# Designing a nanobody against an AsnC family transcriptional regulator

The target is an AsnC family transcriptional regulator: MSTCVFIQIRCRPGSTYRVAEEVALREIHSELYSTSGDYDLLMKLYIPSGKDIGVYINDNLLDIEGIERSLTTMTFKAF

The starting nanobody, numbered sequentially along its chain: QVQLQESGGGLVQAGGSLRLSCAASAAPIEFYSMGWYRQAPGKERAAAAAATTSGRPYAADSVKGRFTISRDNAKNTVYLQMNSLKPEDTAVYYCAALDKDDLNKRYWGQGTQVTVSS

Structure prediction before any mutation:
Amino acid sequence: MSTCVFIQIRCRPGSTYRVAEEVALREIHSELYSTSGDYDLLMKLYIPSGKDIGVYINDNLLDIEGIERSLTTMTFKAF
Amino acid sequence: QVQLQESGGGLVQAGGSLRLSCAASAAPIEFYSMGWYRQAPGKERAAAAAATTSGRPYAADSVKGRFTISRDNAKNTVYLQMNSLKPEDTAVYYCAALDKDDLNKRYWGQGTQVTVSS
């Protein structure tokens, strides 16, 4: 069973589209949006069962140049 | 809209090499992020190797150091050099072009089978 998480990504000024392009190219997300506020991108993704969530995100996302910080929100139940 | 056709797949023994080609038509590839994606039997399609429009490369951990993506804009063609092939690399390989103006739009080729025997 995969785990659904949401990740908000804050990008270095001027790099948001480049970061979005790299995320999209890797096809790790199910949905990806630009957002207003303290973060620049919101993505929904499913983490494969048996994977450590933090390790998976680090290995598949956080090596992208231009990410300043991220916030992962775990989910428990879809209504 | 860009149209893509893969070639170069086939049967190869473990440890061998293959070079896949993705010929594009109807639009120049220089304006697209390009990637190679693979789907093994019973699994979801996943990125193998890709590069942004500026050429920044990506390779999945399982193929890092073994697969190299390149493009030739003059020939409107993207390549995947696959070295040190393993049986777990057996999959249908798809070329895809990612629209820089709408990241939700992808254009896919028909796929080429790669089979690696032990």
């Amino acid at each position: 069973m995969s785990t659904c998480v949401f990740i908000q990504i804050r990008c270095r000024p001027g790099s948001t589209y480049r970061v979005a392009e790299e995320v999209a190219l890797r096809e790790i997300h199910s949905e990806l949006y630009s957002t207003s506020g303290d973060y620049d991108l919101l993505m929904k993704l499913y983490i494969p069962s048996g994977k450590d969530i933090g390790v998976y995100i680090n290995d598949n996302l956080l090596d992208i140049e231009g990410i300043e910080r991220s916030l992962t929100t775990m989910t428990f139940k879809a209504f | 809209q860009v149209q893509l056709q893969e070639s170069g797949g086939g049967l190869v023994q473990a440890g061998g090499s293959l070079r896949l080609s993705c010929a594009a038509s109807a639009a120049p590839i220089e304006f697209y992020s390009m990637g190679w994606y693979r789907q093994a039997p019973g699994k979801e399609r996943a990125a193998a190797a890709a590069a942004t429009t500026s050429g920044r490369p990506y390779a999945a951990d399982s193929v890092k150091g073994r697969f190299t993506i390149s493009r030739d804009n003059a020939k409107n063609t993207v390549y995947l050099q696959m070295n040190s092939l393993k049986p777990e690399d057996t999959a249908v390989y798809y070329c895809a072009a990612l629209d820089k103006d709408d990241l939700n739009k992808r254009y896919w080729g028909q796929g080429t089978q790669v089979t690696v025997s032990s």

All structures here are computed, and every binding effect is predicted from them rather than measured.

## CDR3 and its neighbors along the target helix

The first candidate combines Arg56 to Lys, Asp101 to Gly and Leu103 to Ile, and is classed as affinity-reducing in the prediction. In the template (the best design so far, here the starting nanobody), CDR2's Arg56 forms a salt bridge with target Glu22. In CDR3, Leu103 rests on target Tyr17, Ala20, Glu21 and Ala24, while Asp101 has no steady partner. The candidate has no reliable docked structure, so the loss cannot be traced to any one mutation.

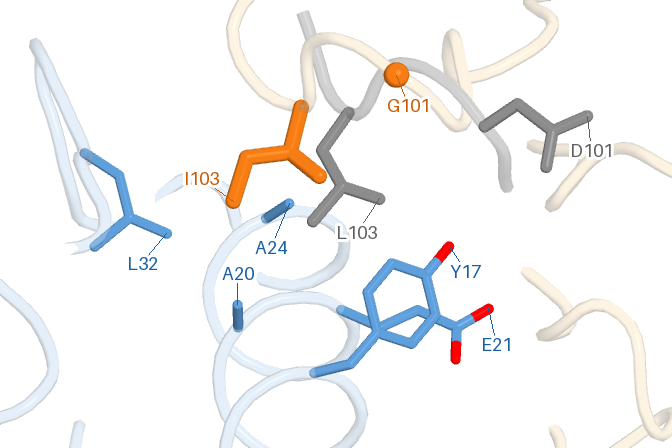
Leu103 to Ile and Asp101 to Gly near target Tyr17, Ala20, Glu21 and Ala24, with old side chains gray, new ones orange and target residues blue. These views use one predicted model apiece and draw its polar contacts as dashes; the text goes by what most predictions agree on, which may be fewer bonds.

The binder with Lys100 to Leu matches the template in predicted binding. This CDR3 position trades a backbone hydrogen bond to target Tyr17 for packing against target Tyr17 and Glu21. That looks like an even exchange, and Lys100 stays.

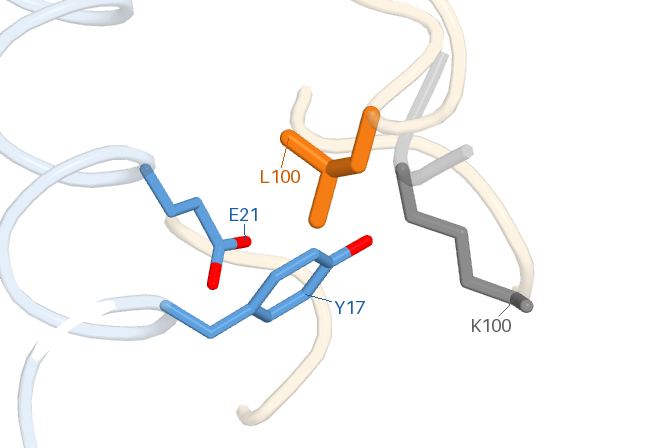
Lys100 to Leu beside target Tyr17 and Glu21.

Once Arg106 to Met is made in CDR3, the modelled interaction is about as strong as before. Arginine hydrogen-bonds to the backbone of target Ala24 and forms a salt bridge with target Glu27, whereas methionine only grazes both. The template is unchanged, but these polar contacts appear dispensable, perhaps because water competes for them.

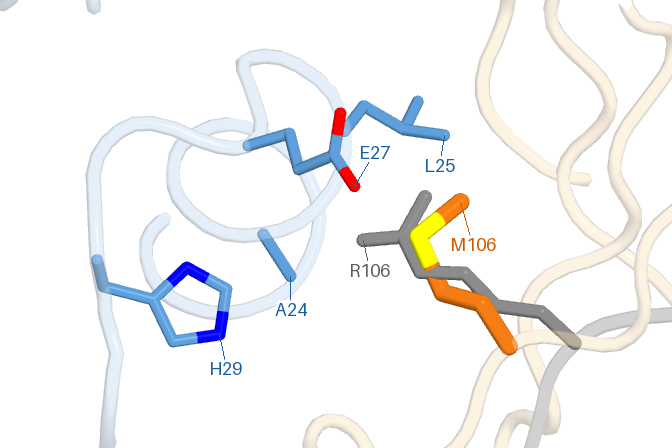
Arg106 to Met near target Ala24 and Glu27.

The variant with Asp99 to Ser, Lys100 to Arg and Arg106 to Ala is predicted to bind far worse. It alters the residues contacting target Tyr17, Ala24 and Glu27, and cannot be placed confidently. Binder Asp99 has no steady target contact but might support the loop's shape; its effect cannot be separated from the others.

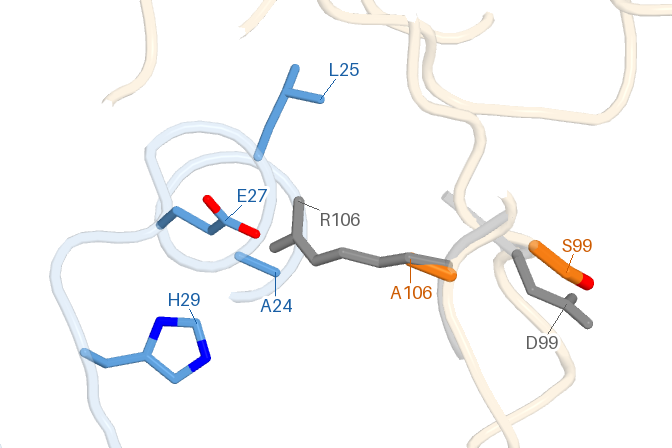
Arg106 to Ala and Asp99 to Ser, overlaid on the template's pose, with target Ala24, Leu25 and Glu27.

The binder bearing Ser33 to Gly, Lys105 to Phe and Arg106 to Asp is expected to engage the target about as tightly as the template. CDR1 loses Ser33's hydrogen bond to target Glu21, and Asp106 keeps none of arginine's contacts. Meanwhile, the previously unengaged position 105 lays its new ring against target Leu25 and Glu27. Gains and losses may cancel, and the template stays.

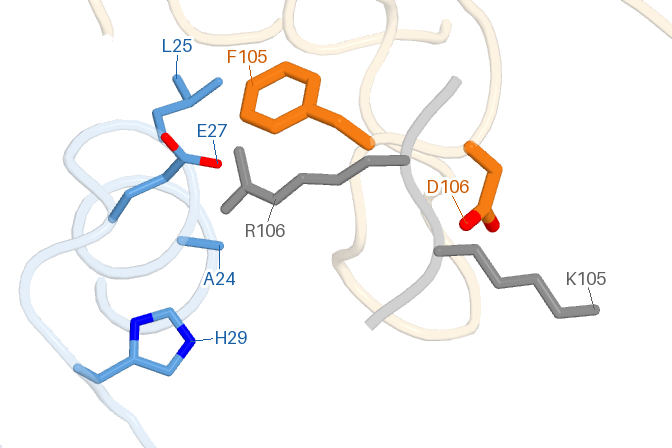
Arg106 to Asp and Lys105 to Phe near target Leu25 and Glu27.

Together, Tyr58 to His, Asp99 to Tyr and Lys100 to Thr make predicted binding weaker. In the template, CDR2's Tyr58 lies against target Arg26, and Lys100 makes its backbone hydrogen bond to target Tyr17. A smaller ring may cover the arginine less well, but no dependable complex emerges to check that. The set is dropped.

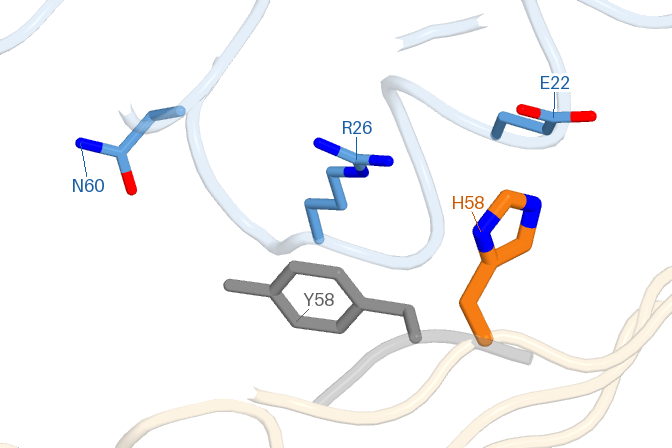
Tyr58 to His near target Glu22, Arg26 and Asn60.

Arg106 to Trp, on its own, is predicted to be affinity-enhancing. The salt bridge and backbone hydrogen bond give way to an indole ring against target Ala24 and Leu25. Binder Leu98 and Leu103 lose touch with target Ala24, yet a broad, rigid ring may cover this nonpolar patch better than flexible arginine or methionine. This candidate becomes the template.

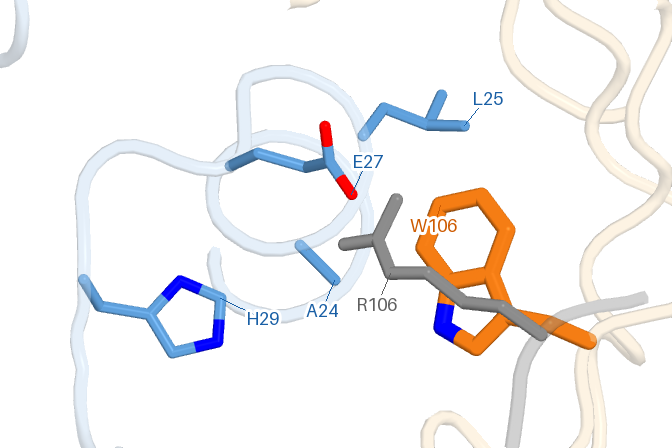
Arg106 to Trp beside target Ala24, Leu25 and Glu27.

## CDR1 and CDR3 around target Tyr17 and Glu21

The binder with Ser33 to Gly, Lys105 to Phe and Trp106 to Ala outbinds the template in the prediction, and all three mutations carry forward. Gly33 hydrogen-bonds to target Glu21 through its backbone, replacing serine's bond. Phe105 has no steady contact, and Ala106 gives up tryptophan's packing. Elsewhere, binder Leu98 settles onto target Glu21 and Ala24, binder Asn104 hydrogen-bonds to the backbone of target Leu32, and binder Asp61 is no longer near the like-charged target Asp59.

The gain may therefore come from a reseated CDR3. The earlier candidate with Gly33 and Phe105 differs only in having Asp106, so alanine is favored over aspartate here, plausibly because an acid is unwelcome near target Glu27.

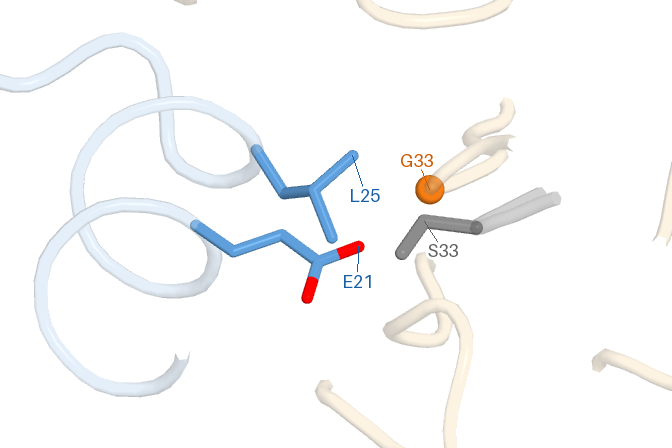
Ser33 to Gly beside target Glu21 and Leu25.

Once Phe31 to Tyr, Lys100 to Arg and Asp102 to Asn are made, the modelled interaction is severely undermined, so none is kept. Local contacts don't explain it: positions 31 and 102 remain unengaged, and Arg100 retains the backbone bond to target Tyr17. The losses appear in the framework, where Tyr37 drops its bond to the backbone of target Leu25, Arg45 its salt bridge with target Glu27, and Ala47 its contact with target Arg26. The whole binder may have shifted.

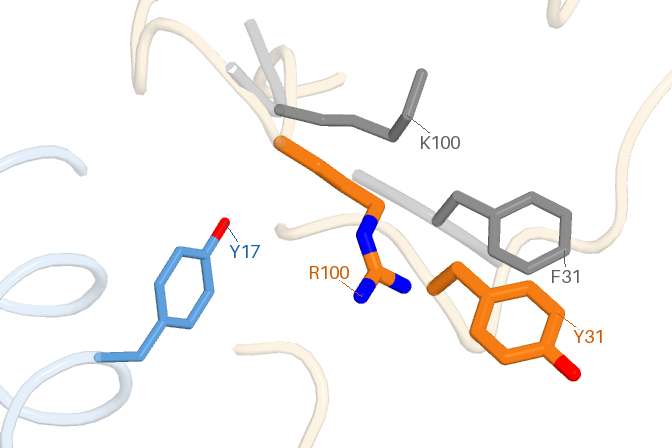
Lys100 to Arg and Phe31 to Tyr, with target Tyr17.

The binder bearing Leu103 to Trp is predicted to engage the target far more tightly than the template, and replaces it. Leucine touches target Tyr17, Ala20 and Glu21; tryptophan concentrates on Ala20 and Glu21. A small alanine on a helix leaves room for a large, flat ring, which may explain the gain. Binder Tyr37 and Leu98 also reach target Ile28, while binder Arg45 loses its salt bridge with target Glu27.

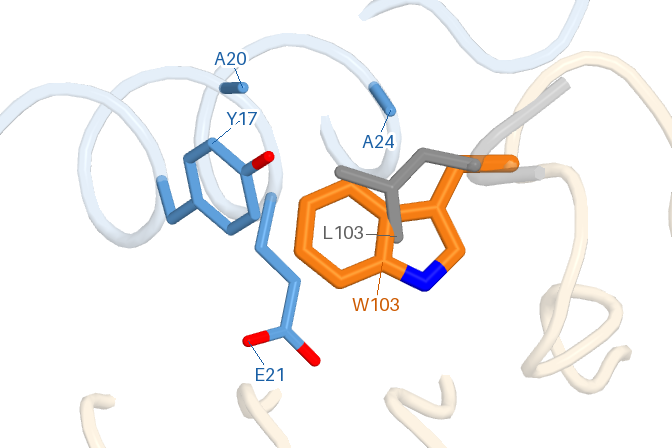
Leu103 to Trp near target Tyr17, Ala20, Glu21 and Ala24.

## CDR2 and CDR1 around target Glu22 and Leu25

Arg56 to Ser makes computed binding much weaker. In the current template, Arg56 forms salt bridges with target Glu22 and Glu65 and lies against target Arg18 despite their shared charge. Short, neutral serine keeps none of these contacts. The bridge between binder Arg45 and target Glu27 returns but apparently cannot compensate, so Arg56 stays.

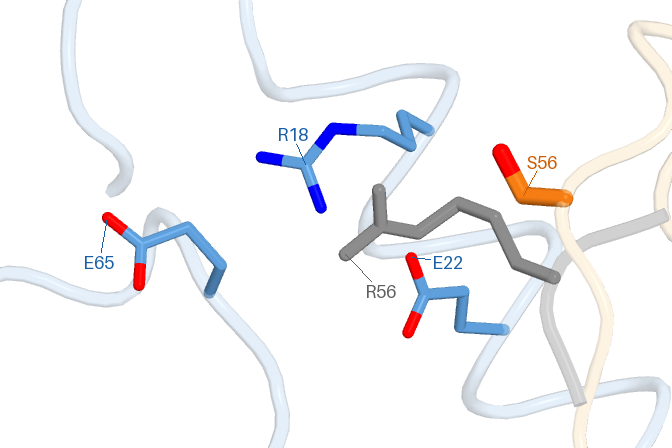
Arg56 to Ser near target Arg18, Glu22 and Glu65.

Thr52 to Met leaves predicted binding about the same. Both side chains sit against target Glu21, Glu22 and Leu25, so the extra length finds no new partner, and neighboring binder Ala50 loses its contact with target Leu25. The template keeps threonine.

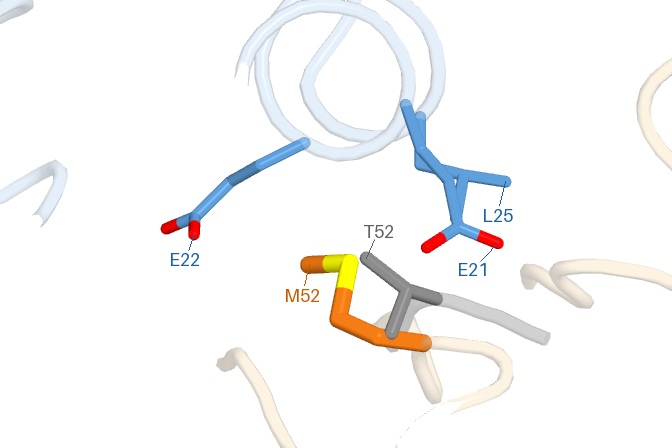
Thr52 to Met beside target Glu21, Glu22 and Leu25.

Tyr58 to Gly is classed as strongly affinity-reducing in the prediction, and is dropped. It removes the ring that rests on target Arg26, and no trustworthy binding arrangement remains. Aromatic rings pair well with arginine, so that loss is a likely cause, though glycine could also loosen the binder's backbone.

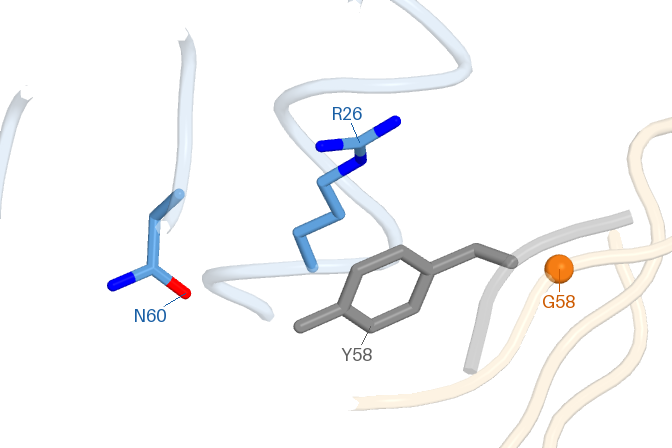
Tyr58 to Gly, overlaid on the template's pose, with target Arg26 and Asn60.

The binder with Thr52 to Gln is expected to underperform the template by a wide margin. Its placement is too uncertain to show what replaces threonine's packing. Since methionine is tolerated, length alone is an unlikely cause; a polar amide may be poorly satisfied against target Leu25 and the carbon stems of target Glu21 and Glu22.

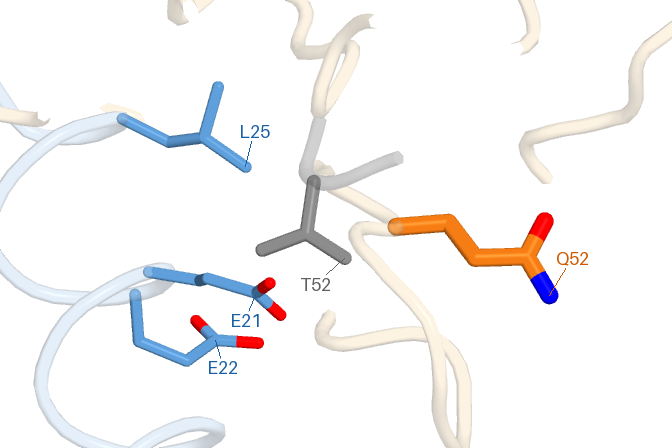
Thr52 to Gln near target Glu21, Glu22 and Leu25.

Once Met34 to Leu, Thr53 to Arg and Arg56 to Trp are made, the predicted interaction is greatly weakened, with no convincing docked structure. The template's Met34 only brushes target Leu25, but its Thr53 holds target Glu21 through backbone and side-chain hydrogen bonds. Losing that hydroxyl and Arg56's salt bridges could both matter, though this candidate cannot apportion the blame.

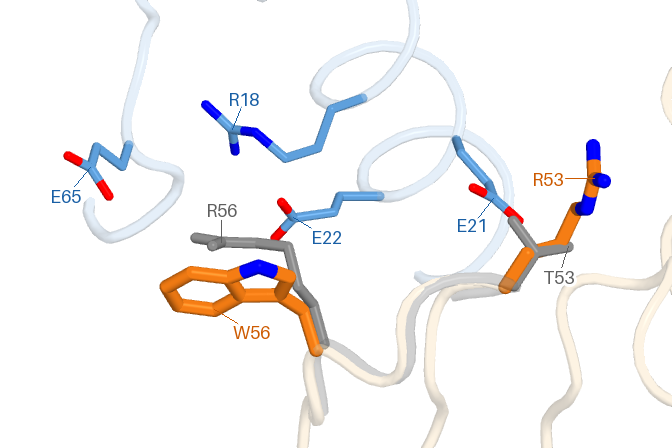
Arg56 to Trp and Thr53 to Arg, overlaid on the template's pose, with target Arg18, Glu21, Glu22 and Glu65.

The Gly35 to Ile variant is predicted to bind far worse and is not kept. Gly35, at the end of CDR1, makes only glancing contact with target Leu25, and the mutant cannot be positioned reliably. A branched side chain probably crowds the space that this leucine or nearby binder residues need.

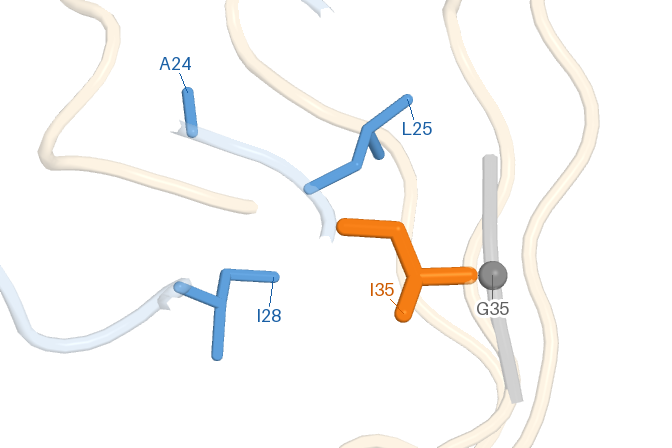
Gly35 to Ile near target Ala24, Leu25 and Ile28.

## The interface as a whole

The best design carries Ser33 to Gly, Leu103 to Trp, Lys105 to Phe and Arg106 to Ala. It has a confidently modelled interface and is predicted to bind far better than the starting nanobody.

Its sequence: QVQLQESGGGLVQAGGSLRLSCAASAAPIEFYGMGWYRQAPGKERAAAAAATTSGRPYAADSVKGRFTISRDNAKNTVYLQMNSLKPEDTAVYYCAALDKDDWNFAYWGQGTQVTVSS

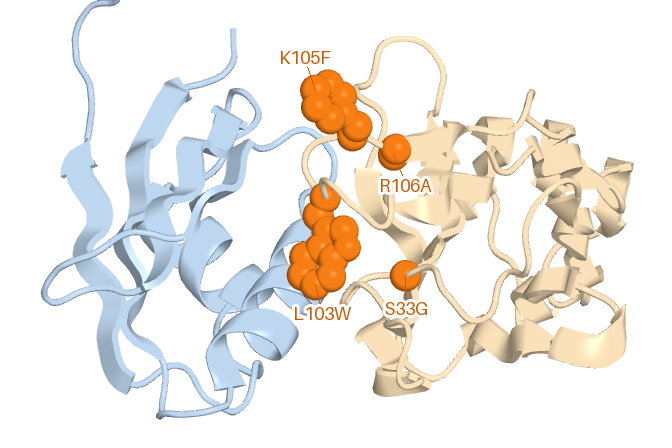
The final complex, with the target pale blue, the binder pale orange and side chains that differ from the start as orange spheres.

The predictions favor nonpolar coverage of the target from Ala20 to Ile28. The clearest preference is for binder Trp103 over target Ala20 and Glu21, alongside binder Leu98 on target Ala24, Leu25 and Ile28. Gly33, Phe105 and Ala106 are supported as a set. Binder Tyr37 and Asn104 hydrogen-bond to the target's backbone, though neither is tested by mutation.

In CDR2, the predictions favor a long cation at 56 for target Glu22 and Glu65, tyrosine at 58 for target Arg26, and threonine or methionine at 52, with Thr53 bonding to target Glu21. Salt bridges to target Glu27 appear optional. The models argue against trimming binder positions 56 or 58, putting glutamine at 52, adding bulk at 35, or choosing aspartate over alanine at 106.